# Side-chain choices in a minibinder against a DUF7674 protein

The binder covers a mostly helical surface of a DUF7674 domain-containing protein from Bacillales, where aromatic and aliphatic side chains lie among several acidic ones. The binder itself is a 65-residue miniprotein with three helices.

Target sequence: MEYKDLAIHFTDEFEEYKCDLQEHIEFYGETLNHVFFGEYTNYFLELIGKEKDIPKIKNLFDYLELMATSGDDDVKDLLSVTILAQLGDSKMLLKNAYKYMGSQTRKASNEIEMFWGRN

Starting binder sequence: MAYLNGKRLTKEELREVARRLVREQEELQAASPPDTPVVDIVAAVAARYDIPPTTALRYLEQGRQ

Structure prediction before any mutation:
């Protein structure tokens, strides 16, 4: 899984974000992954906080585990710095999220929480 | 979309902010004791822009590509 293809691969899996990716590319002329995923992590937080759509939450965390296992170094950095770090901004949301994390996602989450001194 | 001070940044504005954040982080790190945690450097830079430290790190990493 390569950094340059990540947003396309993600929105192929989660098609509800395709229009948002198109708008992002129209505005910036390219995909800025930390900006794009930084914005849509807020929707992840809403899903996790409500825990109403469990299958979607599971599919999301299966995708994050794919990033953690098969992503290049830039994808893994994005997962940690942008996605998992935002989950850690709320102890309650991180607690809810943790049970859906695969082993490599949990490891990355623990490492970024230690980096920010929130463990 | 990227925002600073409640304003949506254009592509060029974001690139300029990201470049400044990278430079400021590198300069402050170099001017600090070698064992200074990177998190403290990022937090100090974030405070200059009145943004959360996690937001500052995202823009820094976008600037590094």
């Amino acid at each position: 899984m390569e950094y340059k293809d990540l947003a396309i691969h993600f929105t192929d899996e989660f098609e509800e974000y395709k229009c948002d990716l198109q708008e992002h590319i129209e505005f910036y002329g390219e995909t800025l992954n930390h900006v794009f995923f930084g914005e849509y992590t807020n929707y992840f937080l809403e899903l996790i906080g409500k825990e109403k759509d469990i299958p979607k939450i599971k599919n999301l965390f299966d995708y994050l585990e794919l990033m953690a296992t098969s992503g290049d170094d830039d994808v893994k950095d994005l997962l940690s710095v942008t996605i998992l770090a935002q989950l850690g901004d709320s102890k309650m949301l991180l607690k809810n999220a943790y049970k859906y994390m695969g082993s490599q996602t949990r490891k990355a989450s623990n490492e970024i929480e230690m980096f920010w001194g929130r463990n | 979309m990227a925002y600073l001070n409640g304003k949506r940044l254009t592509k060029e504005e974001l690139r300029e902010v990201a470049r400044r954040l990278v430079r400021e982080q590198e300069e402050l790190q170099a001017a600090s004791p070698p064992d200074t945690p990177v998190v403290d450097i990022v937090a100090a830079v974030a405070a200059r822009y009145d943004i959360p430290p996690t937001t500052a790190l995202r823009y820094l990493e976008q600037g590094r590509q």

All structures and binding outcomes here are computed, and none is measured. Each variant makes one substitution in the working design, the best binder so far, and is compared with it.

## 1. Q62W

How does Q62W alter the predicted interaction with the target?

Result: It weakens it. In helix 3, the binder's Gln62 rests against target Leu32 and His34 and hydrogen-bonds to the backbone of Asn33 and His34. With tryptophan, the binder cannot be placed reliably, so its new contacts are unknown. The bulky ring probably cannot reproduce the amide's hydrogen bonds.

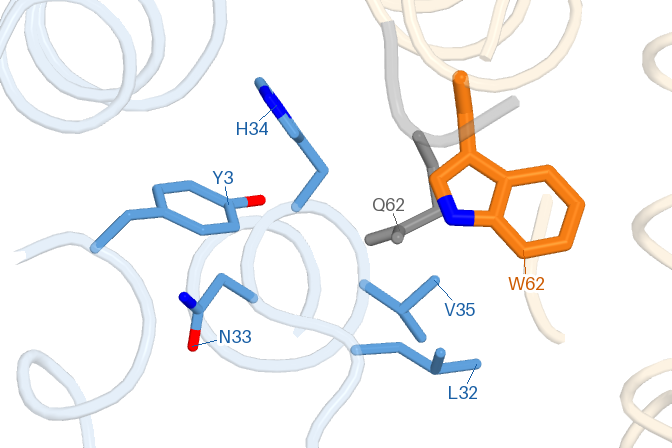
Q62W is shown with the old side chain in gray, the new one in orange, and target Tyr3, Leu32, Asn33, His34 and Val35 in blue. Dashes in these pictures mark polar contacts in a single prediction; some don't hold up in repeat predictions, and the text doesn't count them.

## 2. P53M

Is the P53M variant predicted to bind less or more avidly than the working design?

Result: Far less avidly. The binder's Pro53, in helix 3, lies against target Trp116, and the methionine variant has no dependable bound arrangement. Proline's compact, rigid ring often suits an aromatic face, which a flexible chain may cover poorly.

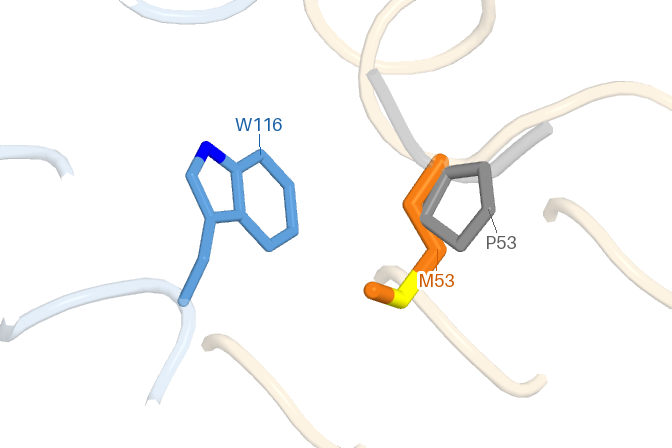
P53M is shown beside target Trp116.

## 3. E61Y

Does E61Y leave the target bound more firmly in the prediction?

Result: Yes, more firmly. The binder's Glu61, in helix 3, touches target His34 but puts a negative charge near Asp77. Tyrosine keeps the His34 contact and also lies against target Asp77 and Val81. It likely both relieves repulsion and fills more of the interface. E61Y enters the working design.

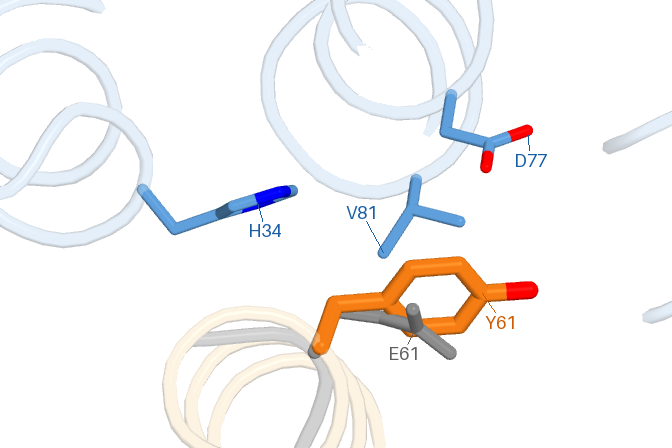
E61Y is shown with target His34, Asp77 and Val81.

## 4. T10V

What does T10V do to the modelled interaction?

Result: It leaves it about the same. The binder's loop residue Thr10 only grazes target Phe27 and Tyr28, as does valine. Exchanging a hydroxyl for a methyl group seems to matter little at this margin, and Thr10 stays.

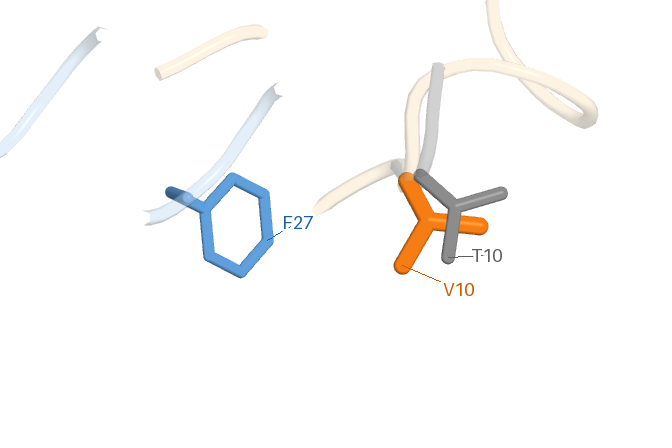
T10V is shown near target Phe27.

## 5. L14E

Should the L14E variant be expected to bind less or more avidly?

Result: Far less avidly, by prediction. In helix 1, the binder's Leu14 makes only glancing contact with target Leu32 and Val35, yet the glutamate variant cannot be positioned with confidence. Those light contacts hardly explain so large a loss. A charge in nonpolar surroundings may disturb the interface or the binder's own fold.

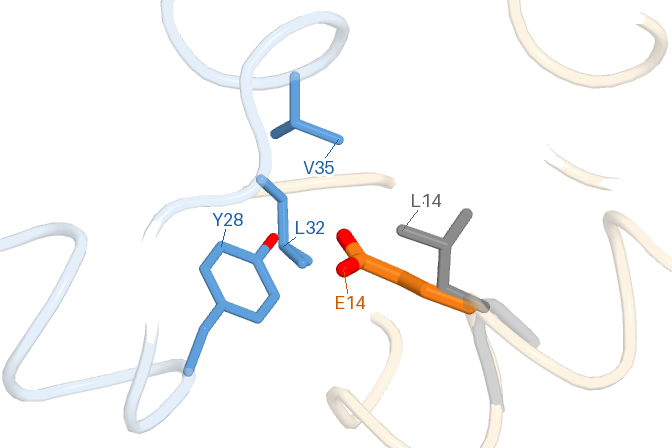
L14E, laid onto the earlier design's pose, is shown with target Tyr28, Leu32 and Val35.

## 6. Q62K

Is the target predicted to be held more firmly with Q62K?

Result: No, much less firmly. Lysine replaces the binder amide that hydrogen-bonds to the target backbone at Asn33 and His34, and no trustworthy complex emerges. Since both an aromatic and a positively charged replacement lose ground, the site probably depends on glutamine's particular shape and hydrogen bonding.

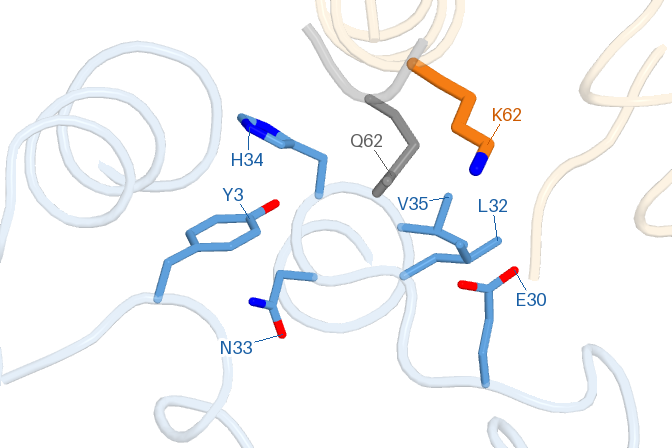
Q62K is shown with target Tyr3, Glu30, Leu32, Asn33, His34 and Val35.

## 7. Y61D

How does Y61D change the computed interaction?

Result: It diminishes it. Aspartate still touches target His34, but gives up tyrosine's packing against Asp77 and Val81 and returns a negative charge to the vicinity of Asp77. The binder's Arg58 also loses contact with target Gly38. Both acidic residues thus trail tyrosine here, consistent with repulsion and poorer packing.

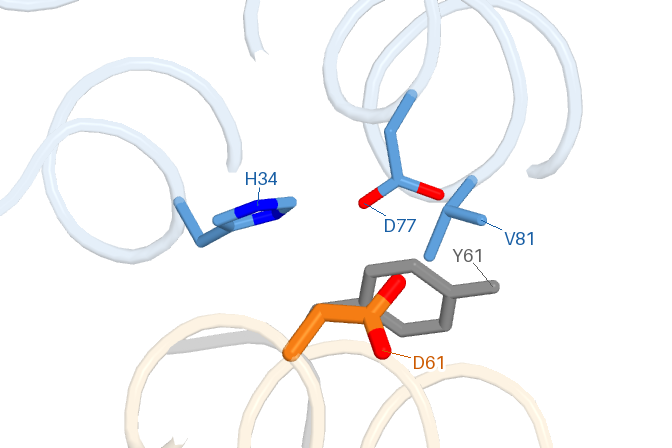
Y61D is shown with target His34, Asp77 and Val81.

## 8. V38Q

Does the modelled V38Q variant bind less or more avidly than the working design?

Result: About equally avidly. In the working design, Val38 of helix 2 has no consistent target contact. Glutamine reaches target Phe115, while the binder's Leu57 loses its contact with that ring. The gain and loss may cancel, and Val38 is retained.

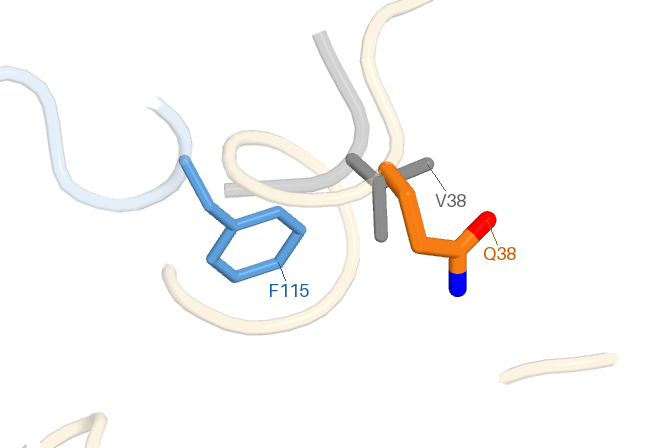
V38Q is shown beside target Phe115.

## 9. M1G

Does M1G give a firmer predicted hold on the target?

Result: Yes, a firmer one. At the binder's N-terminus, Met1 lies against target Phe27 and Tyr28 and makes a backbone hydrogen bond to Glu39. Glycine keeps that bond without the packing, and the binder's Arg8 gains a salt bridge to target Glu23. Removing the side chain may let the loop settle where this charge pair can form. M1G joins E61Y in the working design.

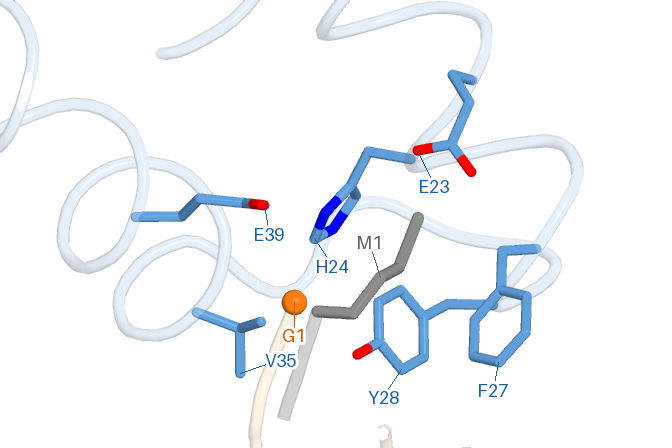
M1G is shown with target Glu23, His24, Phe27, Tyr28, Val35 and Glu39.

## 10. P53M

With Gly1 and Tyr61 in the binder, how does P53M alter the predicted interaction?

Result: It greatly diminishes it. Methionine touches target Trp116 as proline does, but binder Leu57 loses target Phe115, and binder Arg58 loses target His34. The longer side chain may shift helix 3, preserving its own contact at its neighbours' expense.

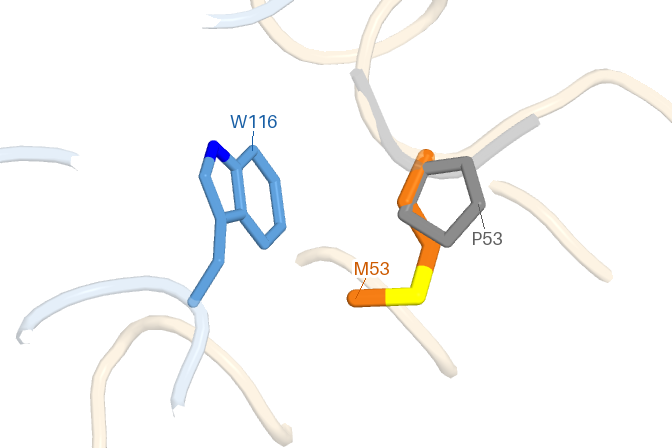
P53M is shown next to target Trp116.

## 11. V39L

Is the V39L variant computed to bind less or more avidly?

Result: Less avidly. The binder's Val39, in helix 2, sits against both Phe115 and Trp116 of the target, whereas leucine meets only Trp116. Both side chains are nonpolar, so the likely difficulty is fit: leucine may be too large to nestle against the two rings together.

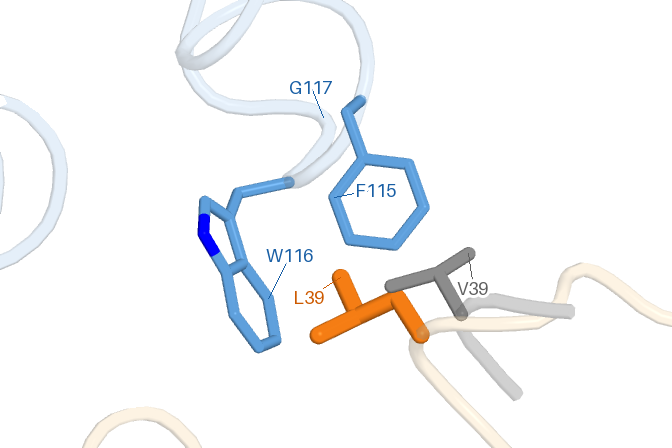
V39L is shown with target Phe115, Trp116 and Gly117.

## 12. L9A

Does the prediction have the target bound more firmly after L9A?

Result: No, less firmly. At this binder loop position, leucine and alanine alike only brush target Phe27 and Tyr28. Nearby, binder Lys11 loses its salt bridge to target Glu30 and gains a hydrogen bond to the backbone of target Tyr28, which binder Leu14 now also contacts. Leu9 may brace this region in a shape that favors the salt bridge.

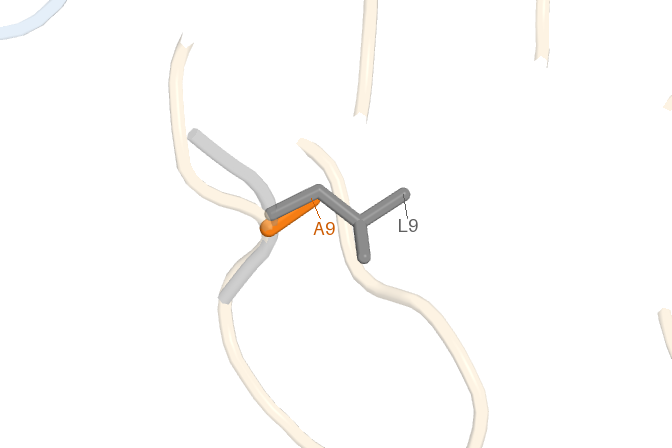
L9A is shown with no target residue close enough to be drawn.

## 13. Y61Q

What effect does Y61Q have on the modelled interaction?

Result: It weakens it. Glutamine keeps the contact with target His34 and hydrogen-bonds to Asp77, but lacks tyrosine's packing against Asp77 and Val81. Because glutamine is neutral, this suggests that tyrosine offers more than the absence of a negative charge.

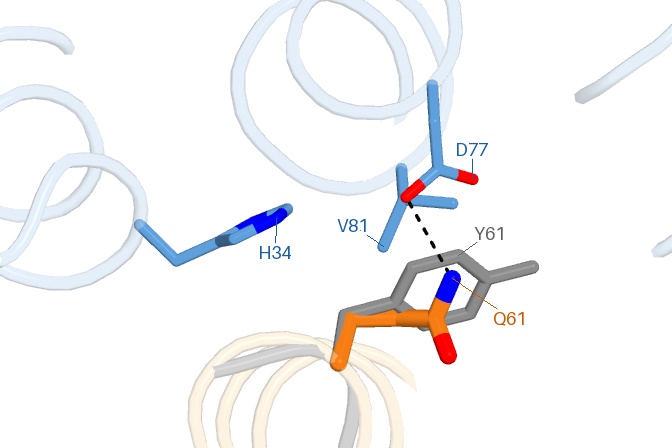
Y61Q is shown with target His34, Asp77 and Val81.

## 14. T54F

Is the T54F variant predicted to bind less or more avidly?

Result: Less avidly. In the working design, Thr54 of helix 3 hydrogen-bonds to target Asp89 and touches Trp116. Phenylalanine loses both and leans on target Gln86 instead. A small side chain with a hydroxyl appears better matched to a spot between an acid and an aromatic ring.

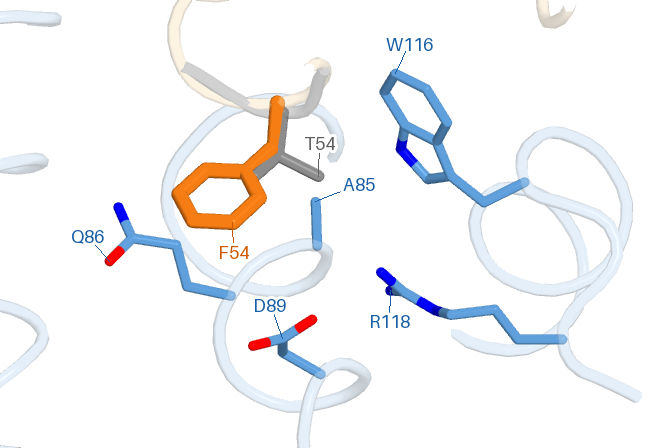
T54F is shown with target Ala85, Gln86, Asp89, Trp116 and Arg118.

## 15. K11R

Does K11R make the computed binding firmer?

Result: No, it is about as firm. The binder's Lys11, in helix 1, lies along target Tyr28 and Glu30 and forms a salt bridge with the latter. Arginine preserves all of this and also reaches target Leu32, without evident benefit. Either positive side chain seems adequate, and Lys11 stays.

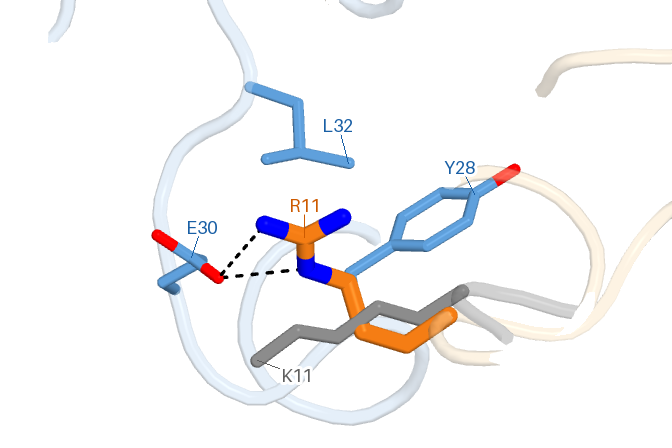
K11R is shown with target Tyr28, Glu30 and Leu32.

## 16. V39A

How does V39A alter the predicted interaction?

Result: It greatly enhances it. Alanine keeps valine's contacts with target Phe115 and Trp116, and the binder's Val42 now meets Trp116 too. A smaller side chain plausibly lets helix 2 approach the rings more closely, which also fits the loss seen with leucine. V39A joins M1G and E61Y in the working design.

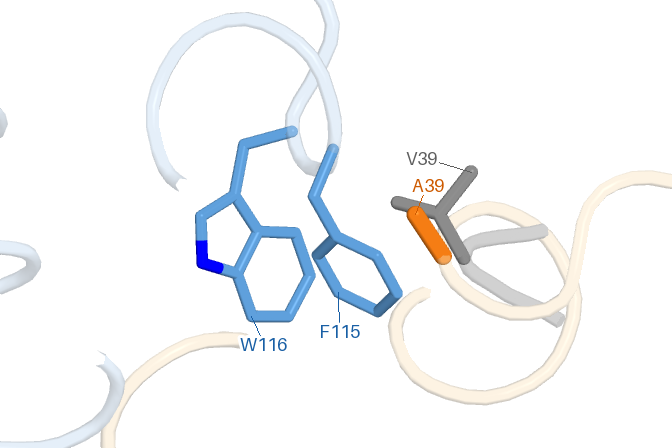
V39A is shown with target Phe115 and Trp116.

## 17. Y61Q

With Ala39 in the binder, is the Y61Q variant modelled to bind less or more avidly?

Result: Less avidly, again. This time glutamine touches target Val81 as well as His34, and it hydrogen-bonds to Asp77. It reaches the same residues as tyrosine and still falls short, suggesting that the broad ring covers them better.

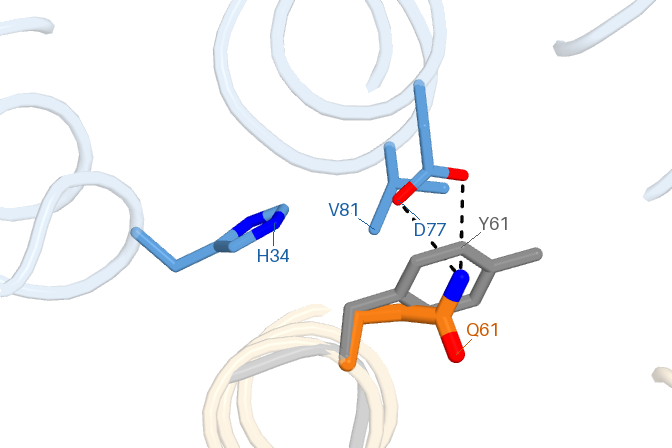
Y61Q is shown among target His34, Asp77 and Val81.

## 18. R64L

Is the target expected to be held more firmly with R64L?

Result: No, about as firmly. Neither arginine nor leucine makes a lasting target contact from this position at the end of helix 3. The binder's Gln65 gains a hydrogen bond to target Tyr3, with no clear advantage, so Arg64 remains.

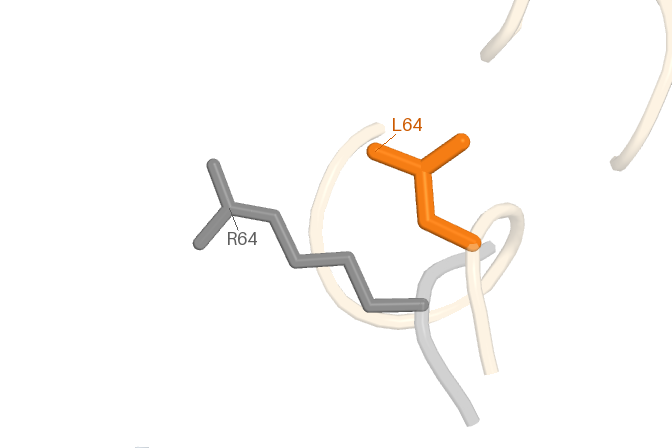
R64L is shown with no target residue near enough to appear.

## 19. A39S

What does A39S do to the computed interaction?

Result: It leaves it essentially unaltered. Serine retains the contacts with target Phe115 and Trp116 and adds a hydrogen bond to the Phe115 backbone. That bond may only repay the cost of taking a hydroxyl out of water. Small size seems to be what counts, and Ala39 stays.

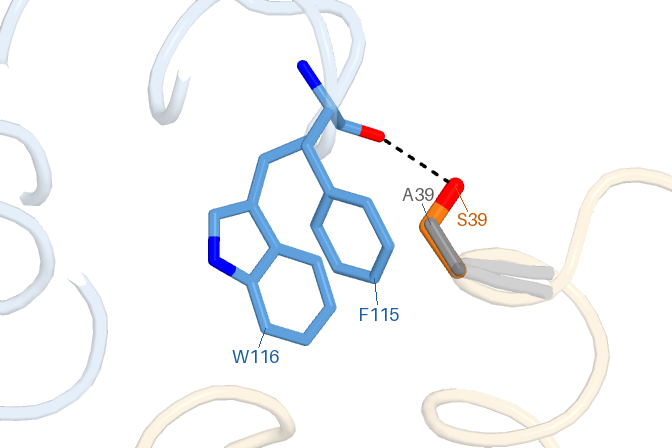
A39S is shown with target Phe115 and Trp116.

## What the target wants from a binder

The best design overall is M1G/V39A/E61Y. Its predicted binding is far better than that of the starting design, and its interface is modelled with confidence.

Final binder sequence: GAYLNGKRLTKEELREVARRLVREQEELQAASPPDTPVADIVAAVAARYDIPPTTALRYLYQGRQ

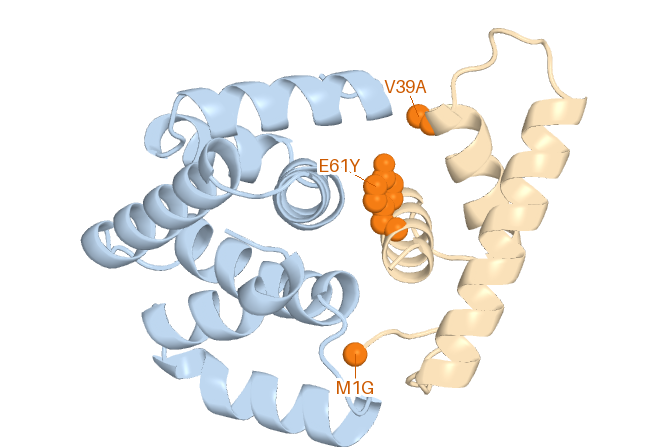
The whole final complex is shown with the target in pale blue, the binder in pale orange, and the side chains that differ from the start as orange spheres.

Around target Phe115 and Trp116, the predictions favor close packing, supplied by binder Val38, Ala39, Val42, Pro53, Thr54 and Leu57. Position 39 does best with alanine or serine. Proline is strongly preferred to methionine at 53, and threonine, which hydrogen-bonds to target Asp89, is preferred to phenylalanine at 54.

Around target His34, they favor binder Tyr61, whose ring also covers target Asp77 and Val81, and binder Gln62, whose amide engages the target backbone. Binder Arg58 packs alongside them, although no variant tests it directly.

Toward the binder's N-terminus, they favor glycine over methionine at position 1, with binder Arg8 paired to target Glu23 and either lysine or arginine at 11 paired to target Glu30. Binder Leu9 and Leu14 are worth keeping despite their light contact, while positions 10, 38 and 64 tolerate the substitutions tried.

The predictions argue against extra bulk facing target Trp116, acidic residues at binder positions 14 and 61, and giving up the ring of binder Tyr61 or the amide of binder Gln62.